# Tuning a minibinder against an RlpA-like barrel protein

The target is an RlpA-like double-psi beta-barrel domain-containing protein from the Polyporaceae, possibly just one domain of it. The site combines a pair of helical phenylalanines with a neighbouring loop of small residues that ends in an arginine and a lysine.

Target sequence: MRYSATLLAAAFIATVEYAQALTVSGGDATVFDPSTGACGFFNTGDDFVVGIDFFSFSSVPIAGVSTTPHRSPLCGRQMVVSAPGDKTVTATIVDVCSGCRKGSVVLSPAAFDQIITSDVDLVEGISWTVV

Starting binder, 81 residues: MTEEERKMKKFVKKIIKFIKKLLKKFPDNKDFKKKAKQFKRMLEKYGDEYTEEELLEILRYIVDRLLGDKEAERALEEYFA

Modelled complex:
Amino acid sequence: MRYSATLLAAAFIATVEYAQALTVSGGDATVFDPSTGACGFFNTGDDFVVGIDFFSFSSVPIAGVSTTPHRSPLCGRQMVVSAPGDKTVTATIVDVCSGCRKGSVVLSPAAFDQIITSDVDLVEGISWTVV
Amino acid sequence: MTEEERKMKKFVKKIIKFIKKLLKKFPDNKDFKKKAKQFKRMLEKYGDEYTEEELLEILRYIVDRLLGDKEAERALEEYFA
């Protein structure tokens, strides 16, 4: 072959979703009990899954108000949640959290347990980045 | 408190009142109840951090996605017209 497959892969990767919400900070993390979420997947508390705030989930401009965002382009994507004490967890986006401020998330029990050091139900001052 | 802050607090109370009406009307919809109660708590703590339009977007999502009831959707638009 006269050209490298590496060049094609690099070009393709460079065009993927880098312009989306790359890192969001200033929020909190709490626990939720997963089931069938907004993305249509079924999950349990043992899965590493997360629900994110409505505005991040919808990725819809205010002027383009949608009455039925059935799915987000973020559904099934992974994100890394960073918490105080250098704690991190990777979880799959499966749901919307309608009670979350922008930047706040709800984590399954399994995922939440990775970012705590004691028996708490709230972690303040998180950030997250979509992989 | 400025006049704009007073208007926003009144608008937040209006949304909370509407949510309470829907919670009474749909007591058996567990998904709606969970998400609506979450939104109500967020409104009580942080509602004035958002614009009226932003809060209505969340409310419309909850009503449309989780109830899917045409009468409730119409009532929302009439209540906030």

At the outset, binder helix 2 follows the target from D95 to R101, while helix 3 lies over target F54 and F55. Between these helices, binder Y50 reaches the backbone of target K102. Nothing here is measured; structures and outcomes alike are computed. Each step mutates the best design so far, the reference, and is compared with it.

## Step 1: K35A and Y61M

Together, K35A and Y61M are predicted to make the binder less potent than the reference. Binder K35 forms a salt bridge with target D95 and hydrogen-bonds to the V96 backbone, while binder Y61 rests against target F54 and V96. The variant cannot be placed reliably, and neither mutation can be singled out. Both are dropped.

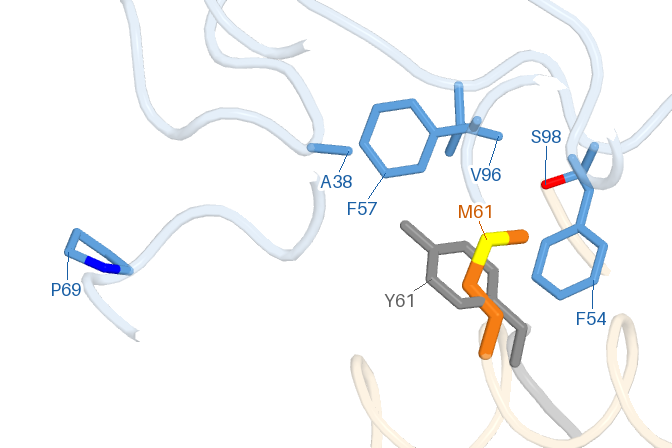
Y61M beside target F54, F57, V96 and S98, with the old side chain gray, the new one orange and target residues blue. The close-ups each come from a single predicted structure, whose polar contacts are dashed; a bond that most other predictions lack is treated as absent in the text.

## Step 2: M42T

The M42T variant is modelled to bind better and becomes the reference. Methionine on helix 2 simply leans on target G99, whereas threonine hydrogen-bonds to its backbone and touches target R101. Binder Q38, F39 and E49 also gain loop contacts, although K35 loses its salt bridge. A short polar side chain probably lets the helix sit closer to this exposed backbone.

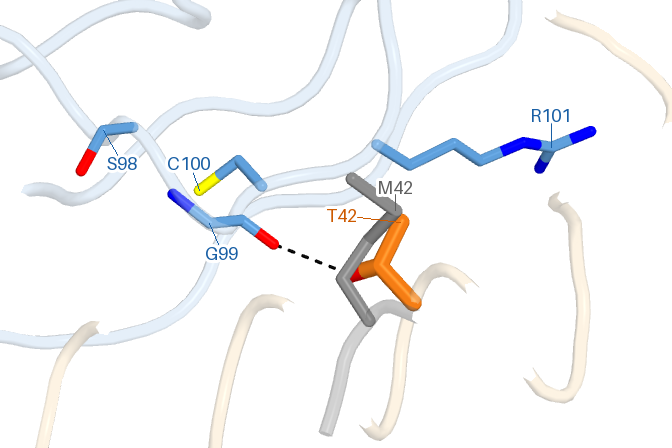
M42T alongside target S98, G99, C100 and R101.

## Step 3: Y50F

The predicted outcome of Y50F is weaker binding, so tyrosine stays. Phenylalanine keeps a ring against target F55 and meets R101, but the hydrogen bond to the target K102 backbone disappears. Binder Q38 and F39 leave target G99, while binder K35 recovers its salt bridge. The hydroxyl seems to help hold the binder in register.

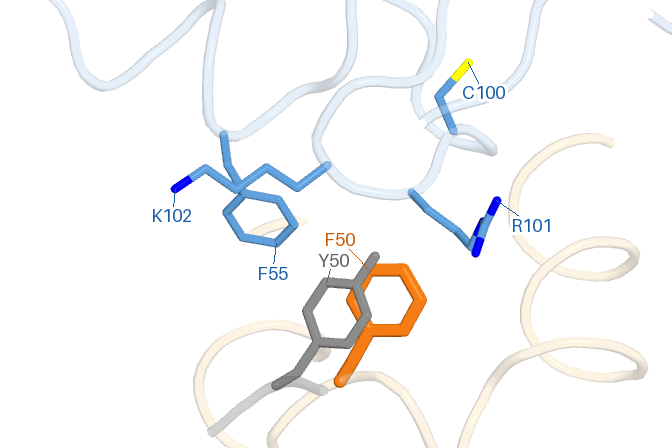
Y50F among target F55, C100, R101 and K102.

## Step 4: F39S and E49D

In this binder, F39S with E49D sharply reduces predicted binding, and the pair is discarded. Binder F39 covers target G99, while binder E49 pairs with target R101 and makes a backbone hydrogen bond to K102. Losing a ring and shortening the acid could each loosen helix 2's hold, but there is no dependable model of this complex.

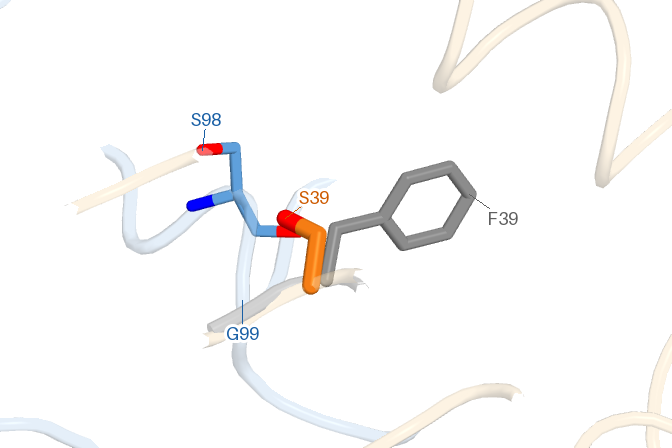
F39S next to target S98 and G99.

## Step 5: Y61L

Y61L is expected to leave the binder far less potent than the reference, which stands. The tyrosine on helix 3 spans target F54, V96 and S98; with leucine, no clear binding arrangement emerges. Hydrophobicity alone appears insufficient here, perhaps because the patch needs the reach and flat face of a ring.

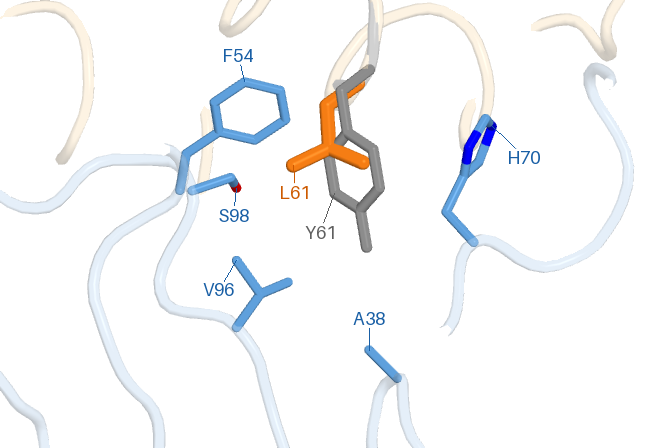
Y61L, overlaid on the earlier design's pose, near target F54, H70, V96 and S98.

## Step 6: Y46H

With Y46H, the modelled interface binds about as well as before, and the reference is unchanged. Both rings lie against target R101 from helix 2, and histidine adds a hydrogen bond to it. That bond may gain little because it replaces bonds to water.

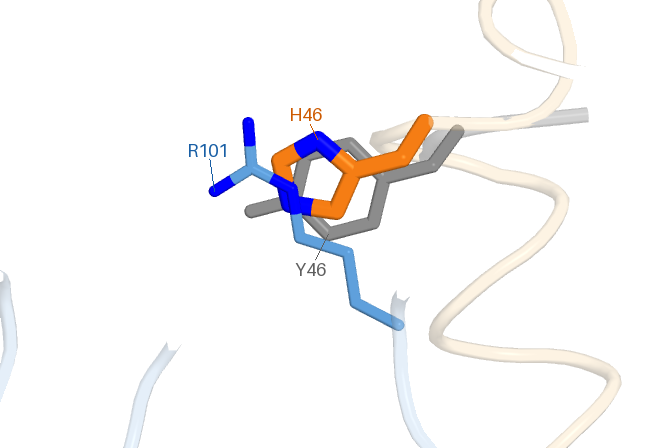
Y46H with target R101.

## Step 7: T42M and Y50L

Combining T42M and Y50L gives a large computed loss of binding, and neither is kept. The mutations remove the hydroxyls with which binder T42 and Y50 engage the target backbone at G99 and K102, and the variant's placement is uncertain. Step 2 already favors threonine over methionine, but leucine's share of the loss is not isolated.

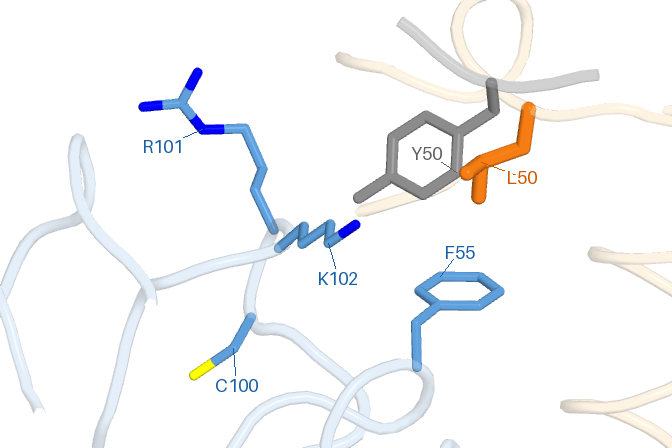
Y50L near target F55, C100, R101 and K102.

## Step 8: D64Y

D64Y does not appreciably alter predicted binding and is not adopted. On helix 3, the aspartate only grazes target T67, and the tyrosine only grazes target G64. Binder I62 loses its contact with target S98 at no evident cost. Position 64 looks too peripheral for a larger side chain to help.

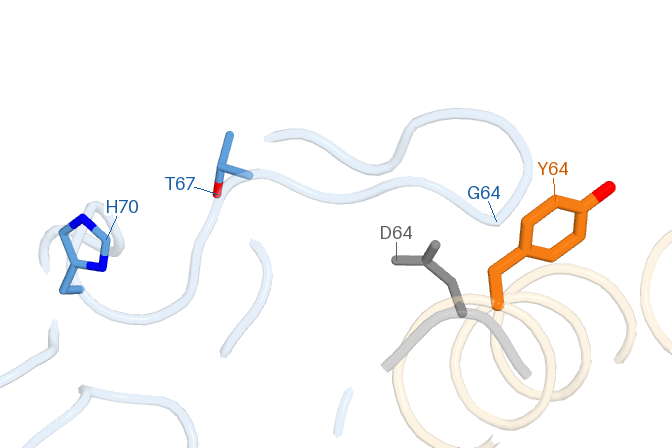
D64Y with target G64, T67 and H70.

## Step 9: D31K and I62E

D31K and I62E are predicted to render the binder far more potent, and both enter the reference. On helix 3, E62 touches target S98 as isoleucine does but adds a hydrogen bond, and binder I58 now reaches that serine too. On helix 2, K31 brushes target S35 and T36, where aspartate has no stable contact. A carboxylate is a natural partner for serine, though the credit cannot be divided between the mutations.

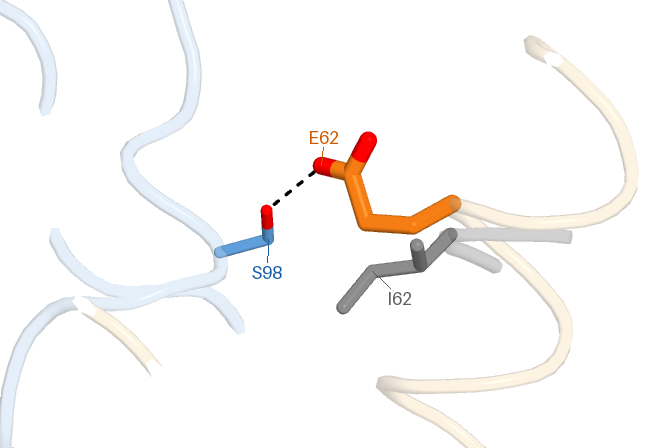
I62E beside target S98.

## Step 10: Q38E

The Q38E variant is computed to bind far worse, so glutamine remains. Q38 on helix 2 sits against target G99, whereas glutamate only skims target C97 and G99. The shapes are nearly identical, which points to charge: a carboxylate probably pays heavily for shedding water beside backbone carbonyls, to which it cannot donate a hydrogen bond.

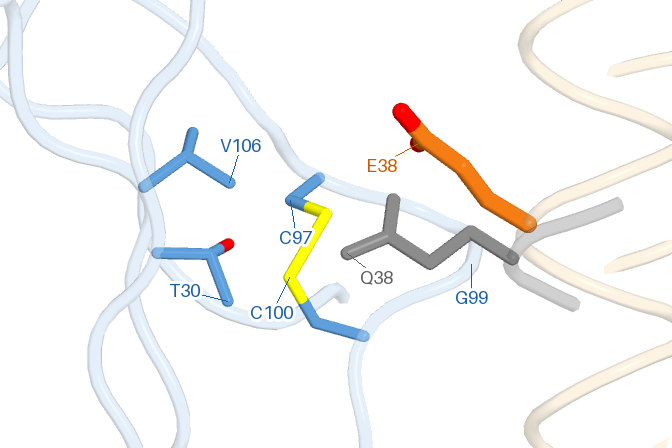
Q38E among target T30, C97, G99, C100 and V106.

## Step 11: K35F

K35F brings a predicted gain in binding and is carried forward. By now this helix 2 lysine has no salt bridge and hardly reaches target G99. Phenylalanine lies across both S98 and G99 of the target. Such small residues leave the backbone open, plausibly offering a good surface for a flat ring.

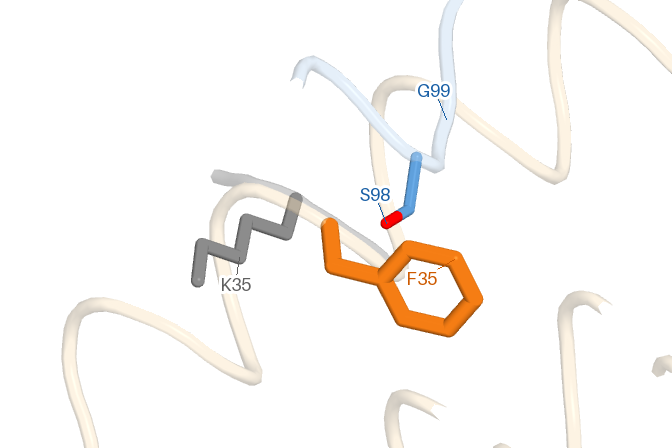
K35F alongside target S98 and G99.

## Step 12: E54W

E54W leaves modelled binding essentially unchanged, and glutamate stays. On helix 3, it touches target F55 and forms a salt bridge with K102; tryptophan gives up the bridge but covers target F54 as well. Binder Y50 moves its hydrogen bond to the target C100 backbone, binder Y61 engages target H70, and binder I58 leaves target F55. The gains and losses apparently cancel.

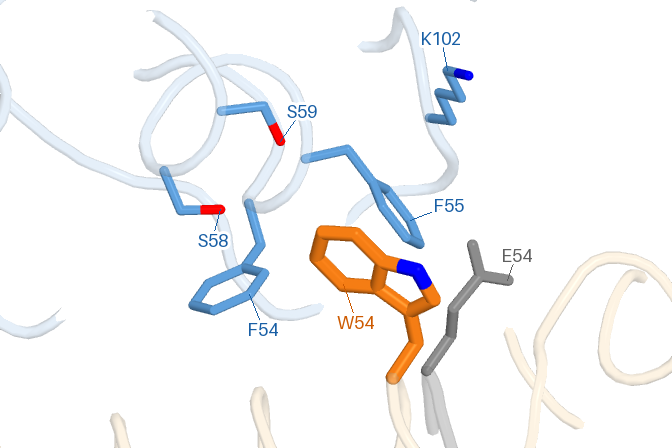
E54W near target F54, F55, S58, S59 and K102.

## Step 13: Q38W and Y61P

Q38W with Y61P is expected to make the binder much less potent, and both are set aside. Binder Q38 normally meets target G99, and binder Y61 meets target F54 and V96. Tryptophan may crowd the loop, while proline removes an aromatic ring and may distort helix 3. Without a trustworthy pose, both ideas remain conjecture.

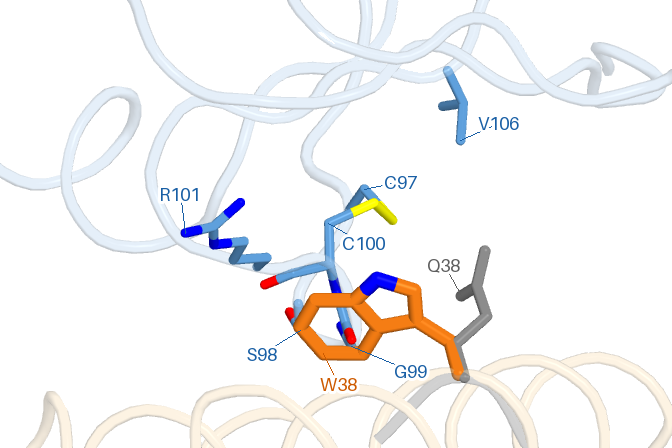
Q38W, overlaid on the earlier design's pose, beside target C97 through R101 and V106.

## Step 14: I58G and Y61F

For the I58G and Y61F variant, the predicted interface binds worse, so the reference holds. Binder I58 bridges target F54, F55 and S98, whereas glycine scarcely reaches F54. Binder F61 keeps the tyrosine's partners and adds target F57, but the binder shifts and loses polar links to target T36 and K102. A gap left by glycine is a plausible cause, though neither mutation is tested alone.

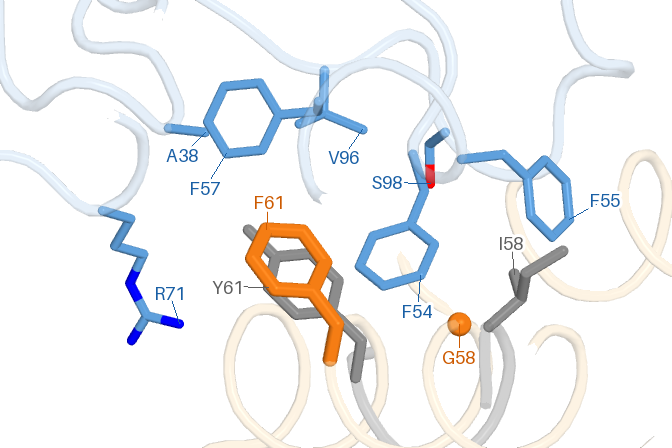
Y61F and I58G among target F54, F55, F57, V96 and S98.

## Step 15: F39I and E54R

The computed result of F39I and E54R is weaker binding, and neither is retained. Isoleucine preserves the contact with target G99. Arginine still touches target F55 but cannot pair with K102, and binder E49 and Y50 also lose their hydrogen bonds to that lysine. Since losing the salt bridge is tolerated in step 12, charge repulsion or the change at binder position 39 may explain the difference.

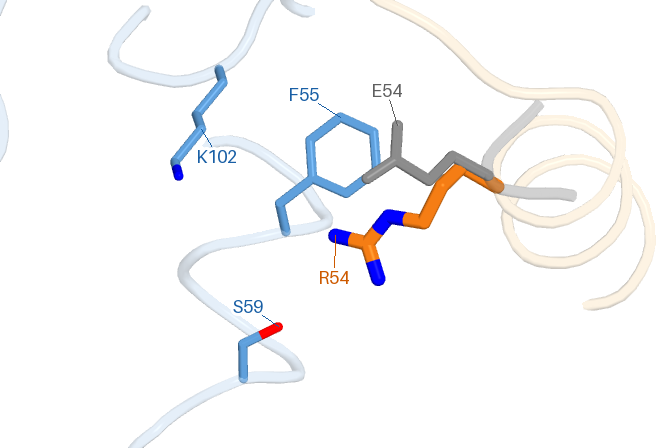
E54R with target F55, S59 and K102.

## Step 16: F35A and I58T

F35A and I58T together greatly reduce predicted binding and are dropped. Alanine keeps only a glancing contact with target S98 and G99, and threonine likewise with target F54, F55 and S98. Both helices thus lose nonpolar coverage, which new contacts from binder D64 and R65 to target H70 apparently cannot replace.

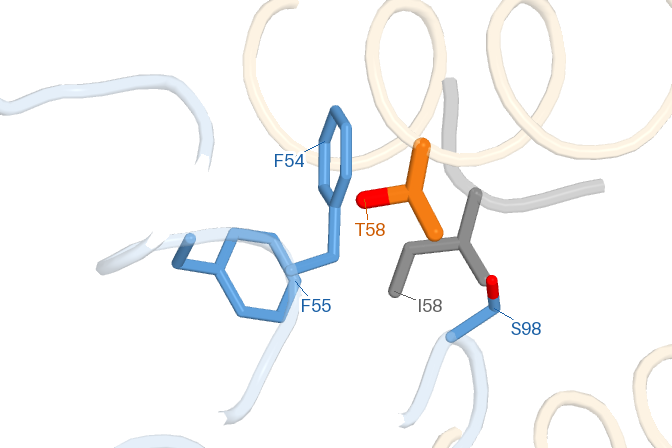
I58T beside target F54, F55 and S98.

## Step 17: K31D and T42F

K31D and T42F are predicted to leave the binder far less potent, so the reference stands. Binder K31 by now hydrogen-bonds to the target T36 backbone, a contact aspartate loses. Binder F42 touches target G99, C100 and R101 but lacks threonine's hydrogen bond, and binder F35, Q38 and F39 all come away from the glycine. The ring may prop helix 2 off the loop, although its effect is not separated from K31D.

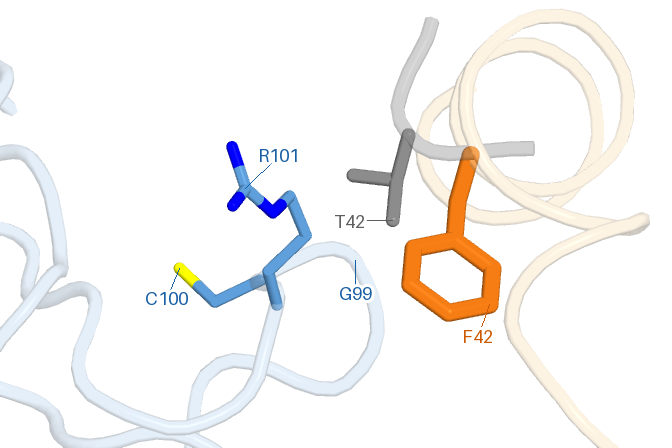
T42F alongside target G99, C100 and R101.

## The resulting design

The best design is the one from step 11, carrying D31K, K35F, M42T and I62E. It is predicted to bind far better than the start, with a confidently modelled interface.

Final binder: MTEEERKMKKFVKKIIKFIKKLLKKFPDNKKFKKFAKQFKRTLEKYGDEYTEEELLEILRYEVDRLLGDKEAERALEEYFA

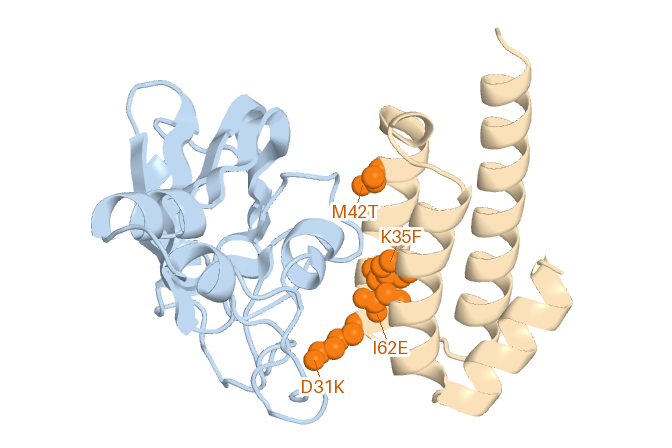
The whole final complex, with the target pale blue, the binder pale orange and side chains that differ from the start as orange spheres.

## What this target wants

Along the target loop from S98 to K102, the predictions favor a close fit with well-placed hydrogen bonds. On the binder, that means a small hydroxyl-bearing residue at 42, a neutral amide at 38, an aromatic face at 35 and tyrosine at 50. Binder K31 and E62 are favored as a pair. Binder F39 and E49 seem worth keeping, though they are changed only alongside other mutations.

Over target F54, F55 and V96, the models favor tyrosine at binder position 61 and, on evidence from paired mutations, a substantial hydrophobic side chain at 58. Binder positions 46, 54 and 64 accept histidine, tryptophan and tyrosine respectively, without predicted benefit.

The clearest things to avoid in the binder are a negative charge at 38, leucine at 61 and loss of the hydroxyl at 50. The predictions also argue against bulk at 42 and, less directly, against small residues at 35 and 58 or a positive charge at 54, facing target K102.